# Nanobody variants against an XRE family regulator

The target is an XRE family transcriptional regulator from Planctomycetota.

Target sequence: MQRHKDRRDRQMTPKRKDPDLSTYQGRCGLRLRTLRERKGITVEELADKLGVSYGAVYRWERGDADPPLRFFPQLATLFGLKSPRLILSAD

Starting nanobody, numbered sequentially rather than by an antibody scheme: QVQLVESGGGSAQPGGSLRLSCAVSGSTGGIHSAGWFRQAPGKQRELVARIRSYEGETNYADSVKGRFTISRDNGWNTVYLQSNSLKPEDSAVYYCNVEVDNDDDGGLEDYWGQGTQVTVSS

A model of the two together, with the target as the first chain:
Amino acid sequence: MQRHKDRRDRQMTPKRKDPDLSTYQGRCGLRLRTLRERKGITVEELADKLGVSYGAVYRWERGDADPPLRFFPQLATLFGLKSPRLILSAD
Amino acid sequence: QVQLVESGGGSAQPGGSLRLSCAVSGSTGGIHSAGWFRQAPGKQRELVARIRSYEGETNYADSVKGRFTISRDNGWNTVYLQSNSLKPEDSAVYYCNVEVDNDDDGGLEDYWGQGTQVTVSS
Repeated sequence: MQRHKDRRDRQMTPKRKDPDLSTYQGRCGLRLRTLRERKGITVEELADKLGVSYGAVYRWERGDADPPLRFFPQLATLFGLKSPRLILSAD
Repeated sequence: QVQLVESGGGSAQPGGSLRLSCAVSGSTGGIHSAGWFRQAPGKQRELVARIRSYEGETNYADSVKGRFTISRDNGWNTVYLQSNSLKPEDSAVYYCNVEVDNDDDGGLEDYWGQGTQVTVSS
């Protein structure tokens, strides 16, 4: 995975740095992002529903921080999953 | 770099009002949103109010809707929280938050003030 100094595009595209997929935390971050995007939920909408900063959700999705376990039931509901444990990456 | 300094905290009686201010300085281009969070002893930090630069959209915690109003000046130099009809459960340290585009990593970078204490007597 490669870091670049890019200005965030004013087109507001979701073109962000991918998490480090060689680590489990990075794979969990990508899974969280994928689940959110499949439901068409923006980072802002998710953060508003959870009452956290937008930066927190971005850090979770990069694998730079973990979402607190207290949110897993709500995340599962928002993402249409049958169980909170399905928030975590299977691998 | 963005620096945030809160003011306007203090003591209030139940039913009273306080106006919190957040002075925003530094490299403030690209501000996406500003907000107020609070943390009472033994509790998690929680969102109180947020205002977005896009169309001035606001979001409030259910516990403060109708009582608190977030606002800002045109230049994002100051963000305000007008806190009316205060209750003892509003007692907490209040933190200002600003979120800006992260040019290095994408997404948004958040900045936090050091906090200002609000105490509503029981």

All structures and binding effects here are computed predictions, not measurements.

## Variant 1: N59F and D105N

Binder N59 in CDR2 rests against target D48, and D105 in CDR3 forms a salt bridge with target K17. Together, N59F and D105N are predicted to strengthen binding, making this the incumbent. The pose shifts: F59 stays against D48, N105 meets target R62, and binder R50 gains a hydrogen bond to target Y54. Neither mutation can be credited alone.

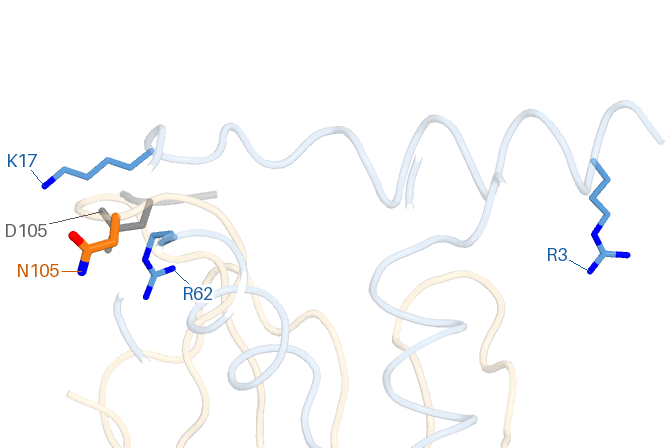
D105N with target R3, K17 and R62, showing the old side chain in gray, the new in orange and target residues in blue. Dashes in these pictures mark polar contacts in a single prediction; a bond that most other predictions lack is treated as absent in the text.

## Variant 2: R50Y and L108R

Binder R50 in CDR2 pairs with target D48 and hydrogen-bonds to Y54 and the V52 backbone. In CDR3, L108 lies against target Y54 and Y58. If we introduce R50Y and L108R, we see far looser predicted binding. No reliable pose emerges. Losing the salt bridge or placing charge against aromatic rings could each be responsible.

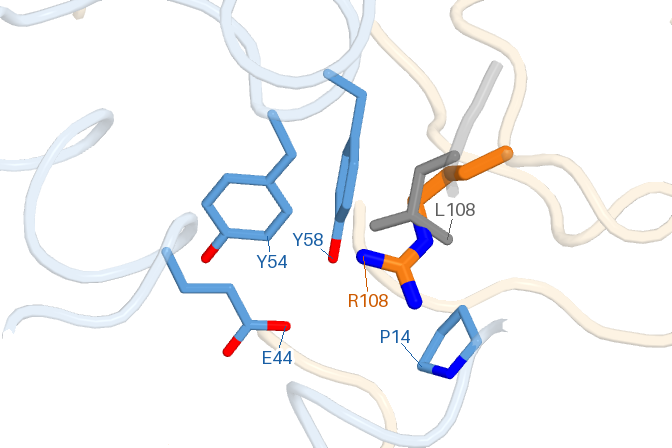
L108R overlaid on the earlier pose, with target P14, E44, Y54 and Y58.

## Variant 3: H32Y and E99Q

Binder H32 in CDR1 hydrogen-bonds to target E44 and touches Y54, while E99 in CDR3 hydrogen-bonds to the target's Y54 and G55 backbone. With H32Y and E99Q, the complex is predicted to form far less readily. Docking becomes uncertain, perhaps because glutamine accepts backbone hydrogen bonds less well, or because tyrosine is too bulky.

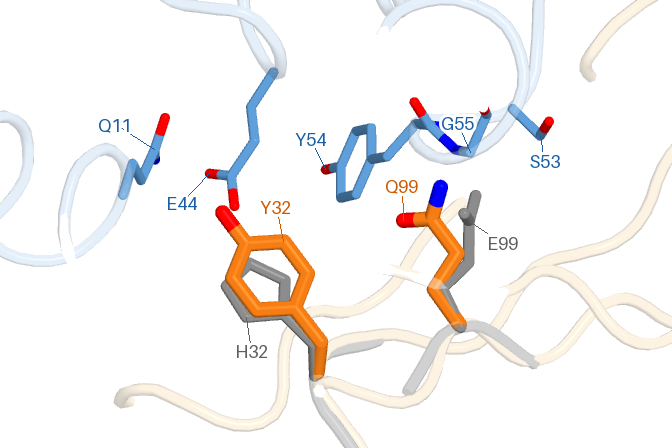
H32Y and E99Q overlaid on the earlier pose, with target E44, S53, Y54 and G55.

## Variant 4: L108F

Binder L108 touches both target Y54 and Y58. L108F weakens predicted binding. The phenylalanine keeps only Y54, the pose shifts, and binder N105 and G106 lose target R62. The larger ring seems to displace the loop.

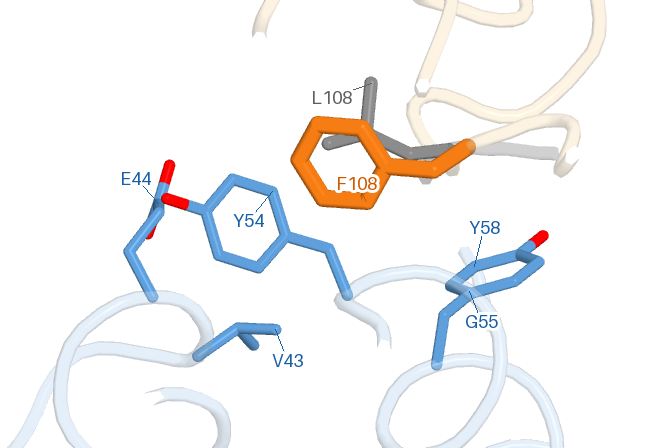
L108F with target V43, E44, Y54 and Y58.

## Variant 5: N97G and D110G

In binder CDR3, N97 grazes target S53, while D110 hydrogen-bonds to S53 and forms a salt bridge with R59. Introducing N97G and D110G gives far looser predicted binding, with no dependable pose. Glycine removes those side-chain bonds and may also make the loop too flexible.

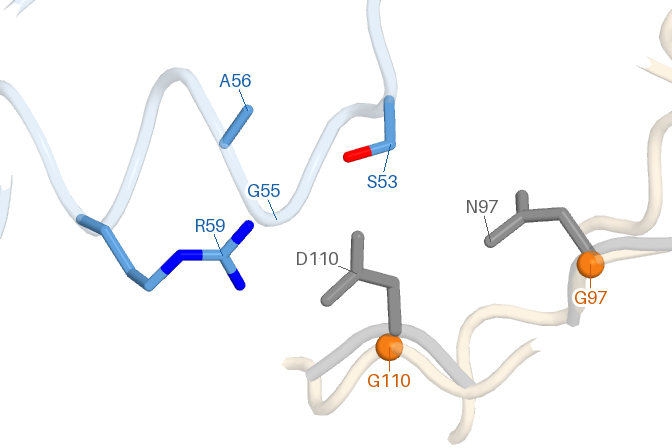
D110G and N97G overlaid on the earlier pose, with target S53 and R59.

## Variant 6: E55R and D110N

Binder E55 in CDR2 pairs with target R3, as D110 does with target R59. If the binder undergoes E55R and D110N, the complex is expected to form far less readily. The binder has no clear placement. Both acids are gone, so either lost salt bridge could matter.

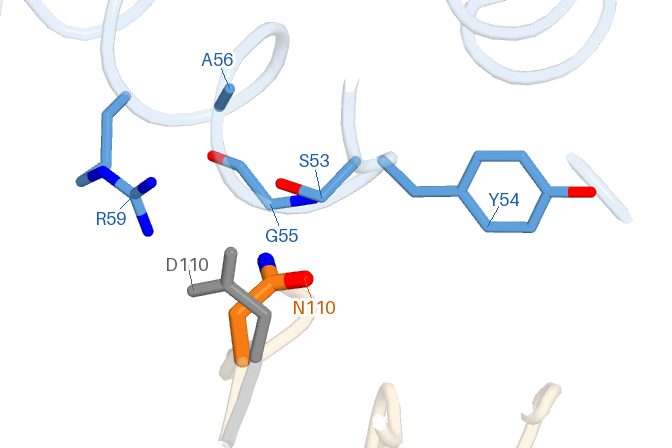
D110N overlaid on the earlier pose, with target S53 and R59.

## Variant 7: S33L and N102R

Binder S33 in CDR1 sits against target Y54, and N102 in CDR3 brushes target R62. S33L with N102R weakens predicted binding. L33 still touches that tyrosine, but R102 finds no steady partner. Binder H32 loses target E44 and Y54, and R50 loses its hydrogen bond to the latter, suggesting that leucine crowds its neighbours.

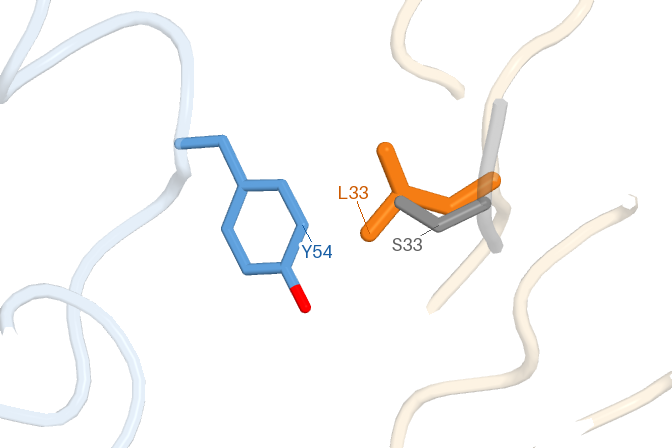
S33L with target Y54.

## Variant 8: R52K

Binder R52 in CDR2 only skims target R7, Q11, E44 and Y54. If we introduce R52K, we see tighter predicted binding and a new incumbent. K52 forms a salt bridge with E44, while binder H32 gains target P14 and S33 eases off Y54. Lysine's compact charged tip probably reaches the acid more easily.

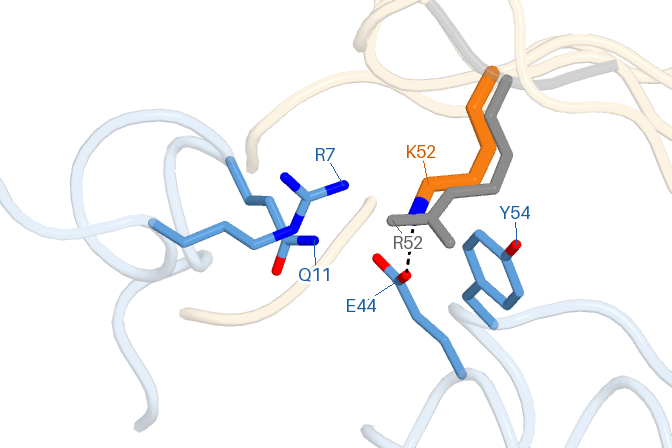
R52K with target R7, Q11, E44 and Y54.

## Variant 9: G106Y

Binder G106 in CDR3 makes a backbone hydrogen bond to target R62. With G106Y, the complex is predicted to form about as readily, so the incumbent stays. Y106 keeps that bond, touches target R33 and Y58, and hydrogen-bonds to R36 and E61. Binder contacts with target P14 and K15 disappear, which may cancel the gains.

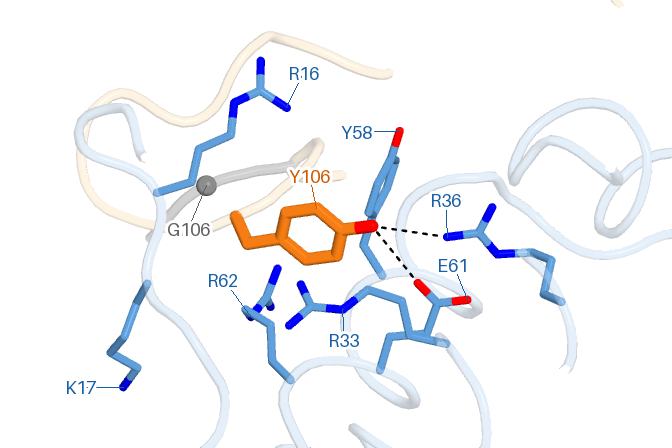
G106Y with target R33, R36, Y58, E61 and R62.

## Variant 10: L108F

With K52 in place, binder L108 touches target P14, Y54 and Y58. L108F is predicted to weaken binding. F108 retains only Y54, while binder H32 loses target P14 and G106 loses R62. Leucine apparently fits this loop arrangement better.

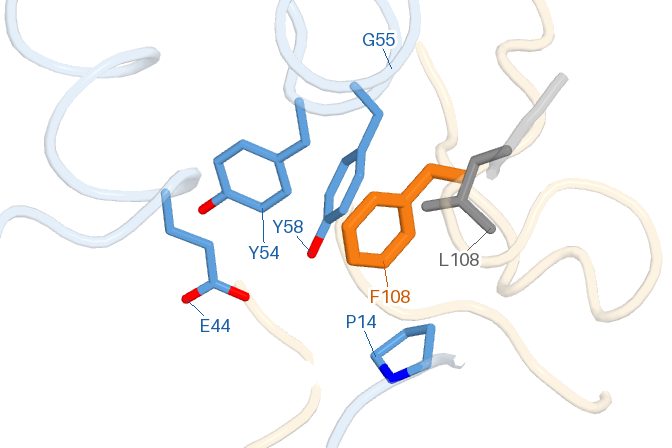
L108F with target P14, E44, Y54 and Y58.

## Variant 11: R50N and Y54W

Binder R50 links target D48, V52 and Y54, and the binder's own Y54, in CDR2, touches target Q11. Introducing R50N and Y54W gives far looser predicted binding and no trustworthy pose. Asparagine lacks arginine's reach and charge, though the tryptophan may contribute too.

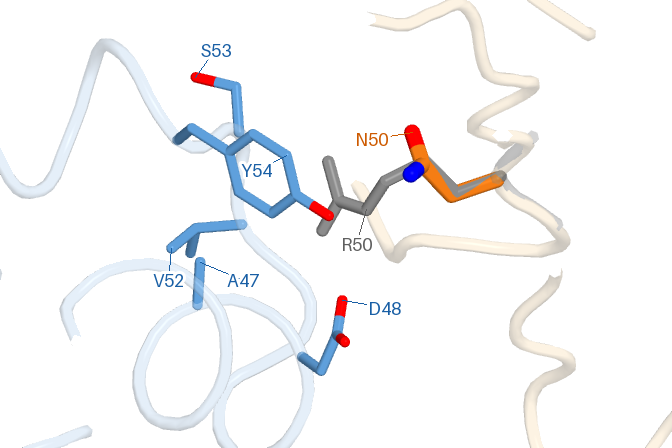
R50N overlaid on the earlier pose, with target D48, V52 and Y54.

## Variant 12: S33Q and G107A

Binder S33 now grazes target Y54, and G107 in CDR3 bonds backbone to backbone with target K15. If the binder undergoes S33Q and G107A, the complex is expected to form far less readily. The pose is unresolved. Glutamine may be too large, or alanine may restrict a backbone shape that glycine allows.

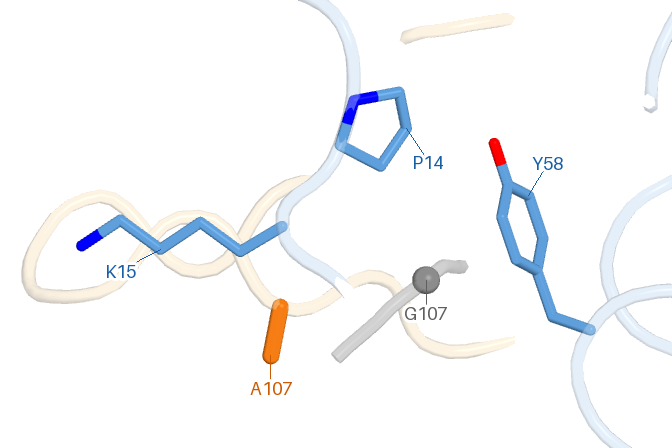
G107A overlaid on the earlier pose, with target P14, K15 and Y58.

## Variant 13: F59L and L108F

Binder F59 rests on target D48, and L108 on target P14, Y54 and Y58. F59L with L108F strengthens predicted binding, and both are carried forward. In a shifted pose, L59 stays on D48 and F108 lies against target V43, E44 and Y54. Binder K52 switches from E44 to D48, and D104 engages target K17. Since L108F alone hurt the same incumbent, the smaller residue at 59 plausibly permits a pose that suits the ring.

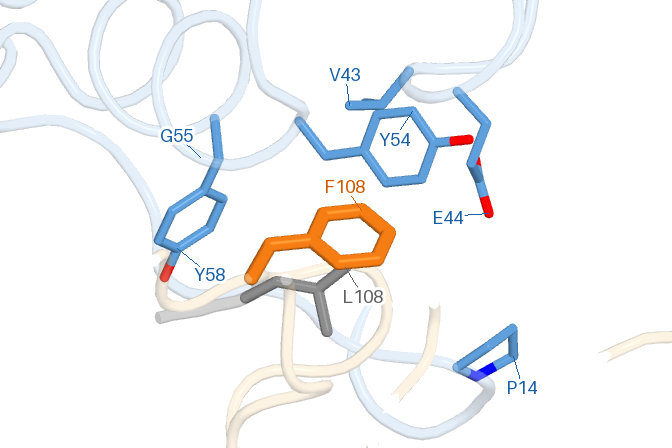
L108F with target V43, E44, Y54 and Y58.

## Variant 14: K52F and G107Y

Binder K52 pairs with target D48, and G107 brushes target Y58. If we introduce K52F and G107Y, we see far looser predicted binding. The binder docks differently, with F52 on target T77 and L78, and Y107 at R31 and L81. Lost charge or added bulk may disfavor the original site.

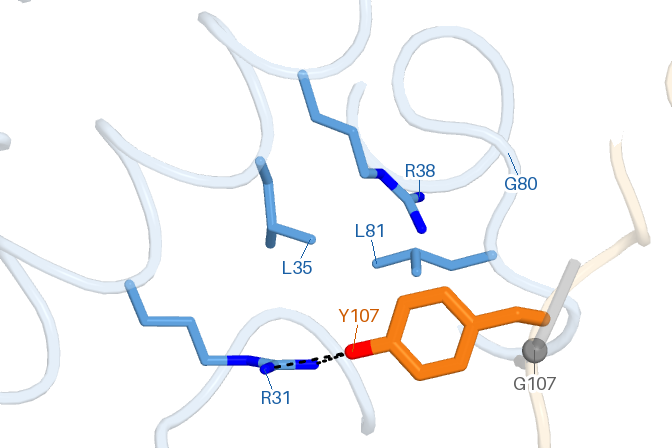
G107Y with target R31, L35, R38 and L81, the old binder overlaid on the new pose.

## Variant 15: S33K

Binder S33 makes only glancing contact with target Y54. With S33K, the complex is predicted to form far less readily, and no convincing pose remains. As with leucine and glutamine here, limited room is a plausible cause.

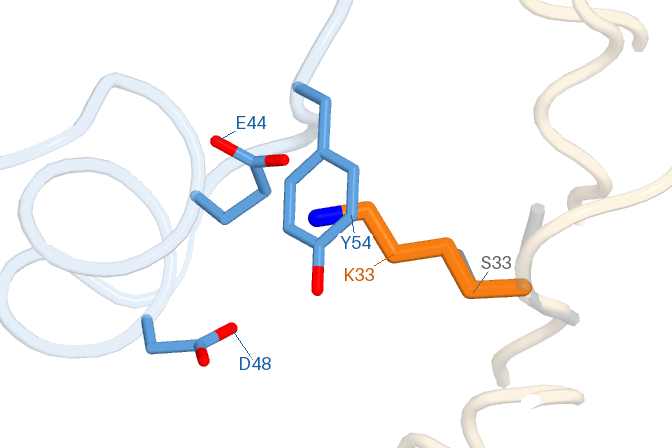
S33K overlaid on the earlier pose, with target E44, D48 and Y54.

## Variant 16: R50F

Binder R50 holds target D48 and the V52 backbone while lying against Y54. R50F greatly weakens predicted binding and leaves the placement uncertain. A ring could supply packing but neither polar bond. This single mutation suggests that losing arginine was also enough to undo the R50Y and R50N variants.

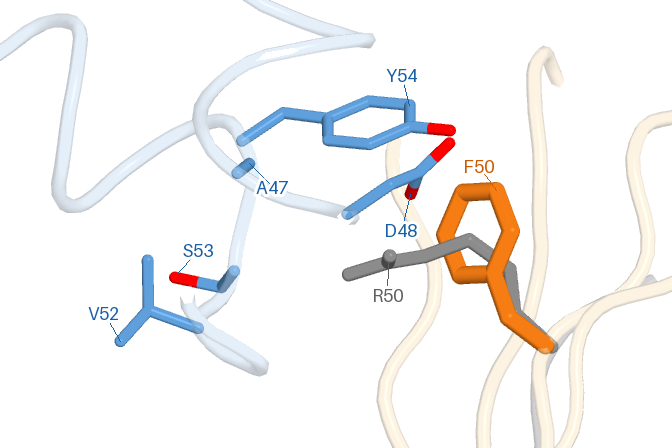
R50F overlaid on the earlier pose, with target D48, V52 and Y54.

## Variant 17: N105D

Binder N105 touches target P14 and hydrogen-bonds to its backbone. Introducing N105D gives looser predicted binding. The pose shifts, and D105 takes over target K17 and Y58 from binder D104. Aspartate cannot donate a hydrogen bond to the proline's carbonyl, and the adjacent acids may compete for partners.

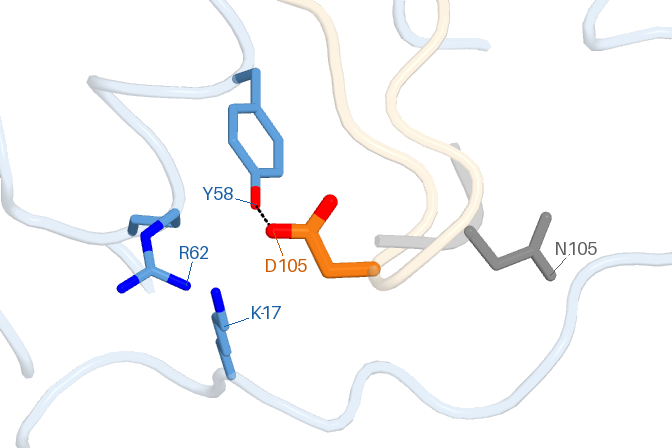
N105D with target K17, Y58 and R62, the old binder overlaid on the new pose.

## Variant 18: K52P

Binder K52 forms a salt bridge with target D48. If the binder undergoes K52P, the complex is expected to form far less readily. P52 has no steady contact, the pose moves, and binder D104 loses target K17 and Y58. Proline removes the charge and may also distort CDR2.

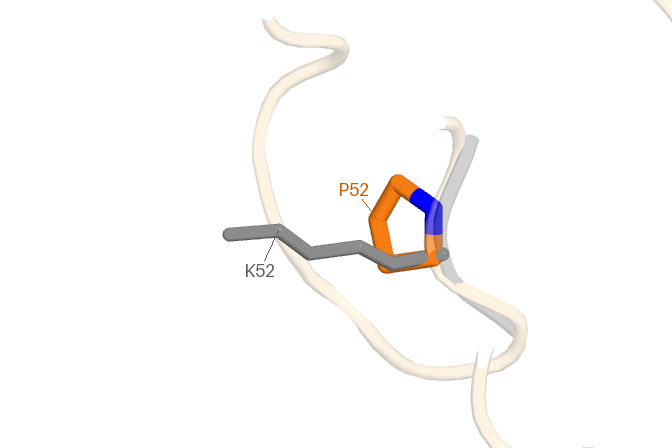
K52P, with the old binder overlaid on the new pose and no target residue close enough to draw.

## Variant 19: N102Y and F108L

Binder N102 skims target Y58, and F108 lies against target V43, E44 and Y54. N102Y with F108L weakens predicted binding, so the incumbent stays. Y102 touches target K15, L108 returns to Y54 and Y58, and binder K52 regains E44, while D104 loses K17 and Y58. The pose seems to slip toward its earlier arrangement, though either mutation could drive this.

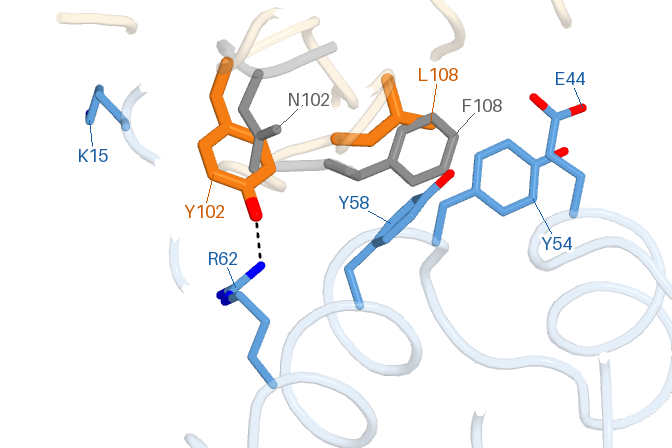
F108L and N102Y with target K15, E44, Y54 and Y58, the old binder overlaid on the new pose.

## What the predictions favor

The best design is variant 13, carrying R52K, N59L, D105N and L108F. Its interface is confidently modelled, and its predicted binding is far stronger than the start's.

Final sequence: QVQLVESGGGSAQPGGSLRLSCAVSGSTGGIHSAGWFRQAPGKQRELVARIKSYEGETLYADSVKGRFTISRDNGWNTVYLQSNSLKPEDSAVYYCNVEVDNDDNGGFEDYWGQGTQVTVSS

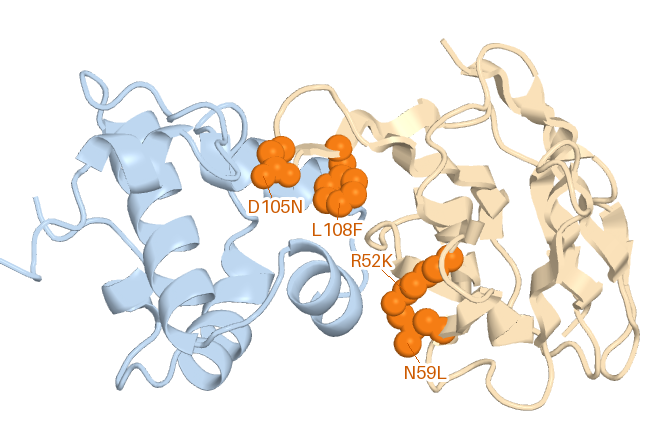
The final complex, with the target in pale blue, the binder in pale orange and side chains differing from the start as orange spheres.

The predictions favor a binder that surrounds target Y54 and complements the nearby charges. Binder R50 and K52 meet target D48, with arginine at 50 the best-supported requirement. Acids at binder 99 and 110 hold the target's Y54–G55 backbone and S53 and R59, although both were changed only in double mutants. Framework residues F37, Q44, L47 and W112, never varied, contact target G51 to S53 and R70.

In CDR3, neutral N105 suits the target's P14 backbone, leaving D104 to engage K17 and Y58. Phenylalanine at binder 108 is favored only alongside leucine at 59. The predictions argue against enlarging binder S33, removing positive charge at 50 or 52, and probably replacing G107. Extra contacts, as with G106Y, need not help when they displace existing ones.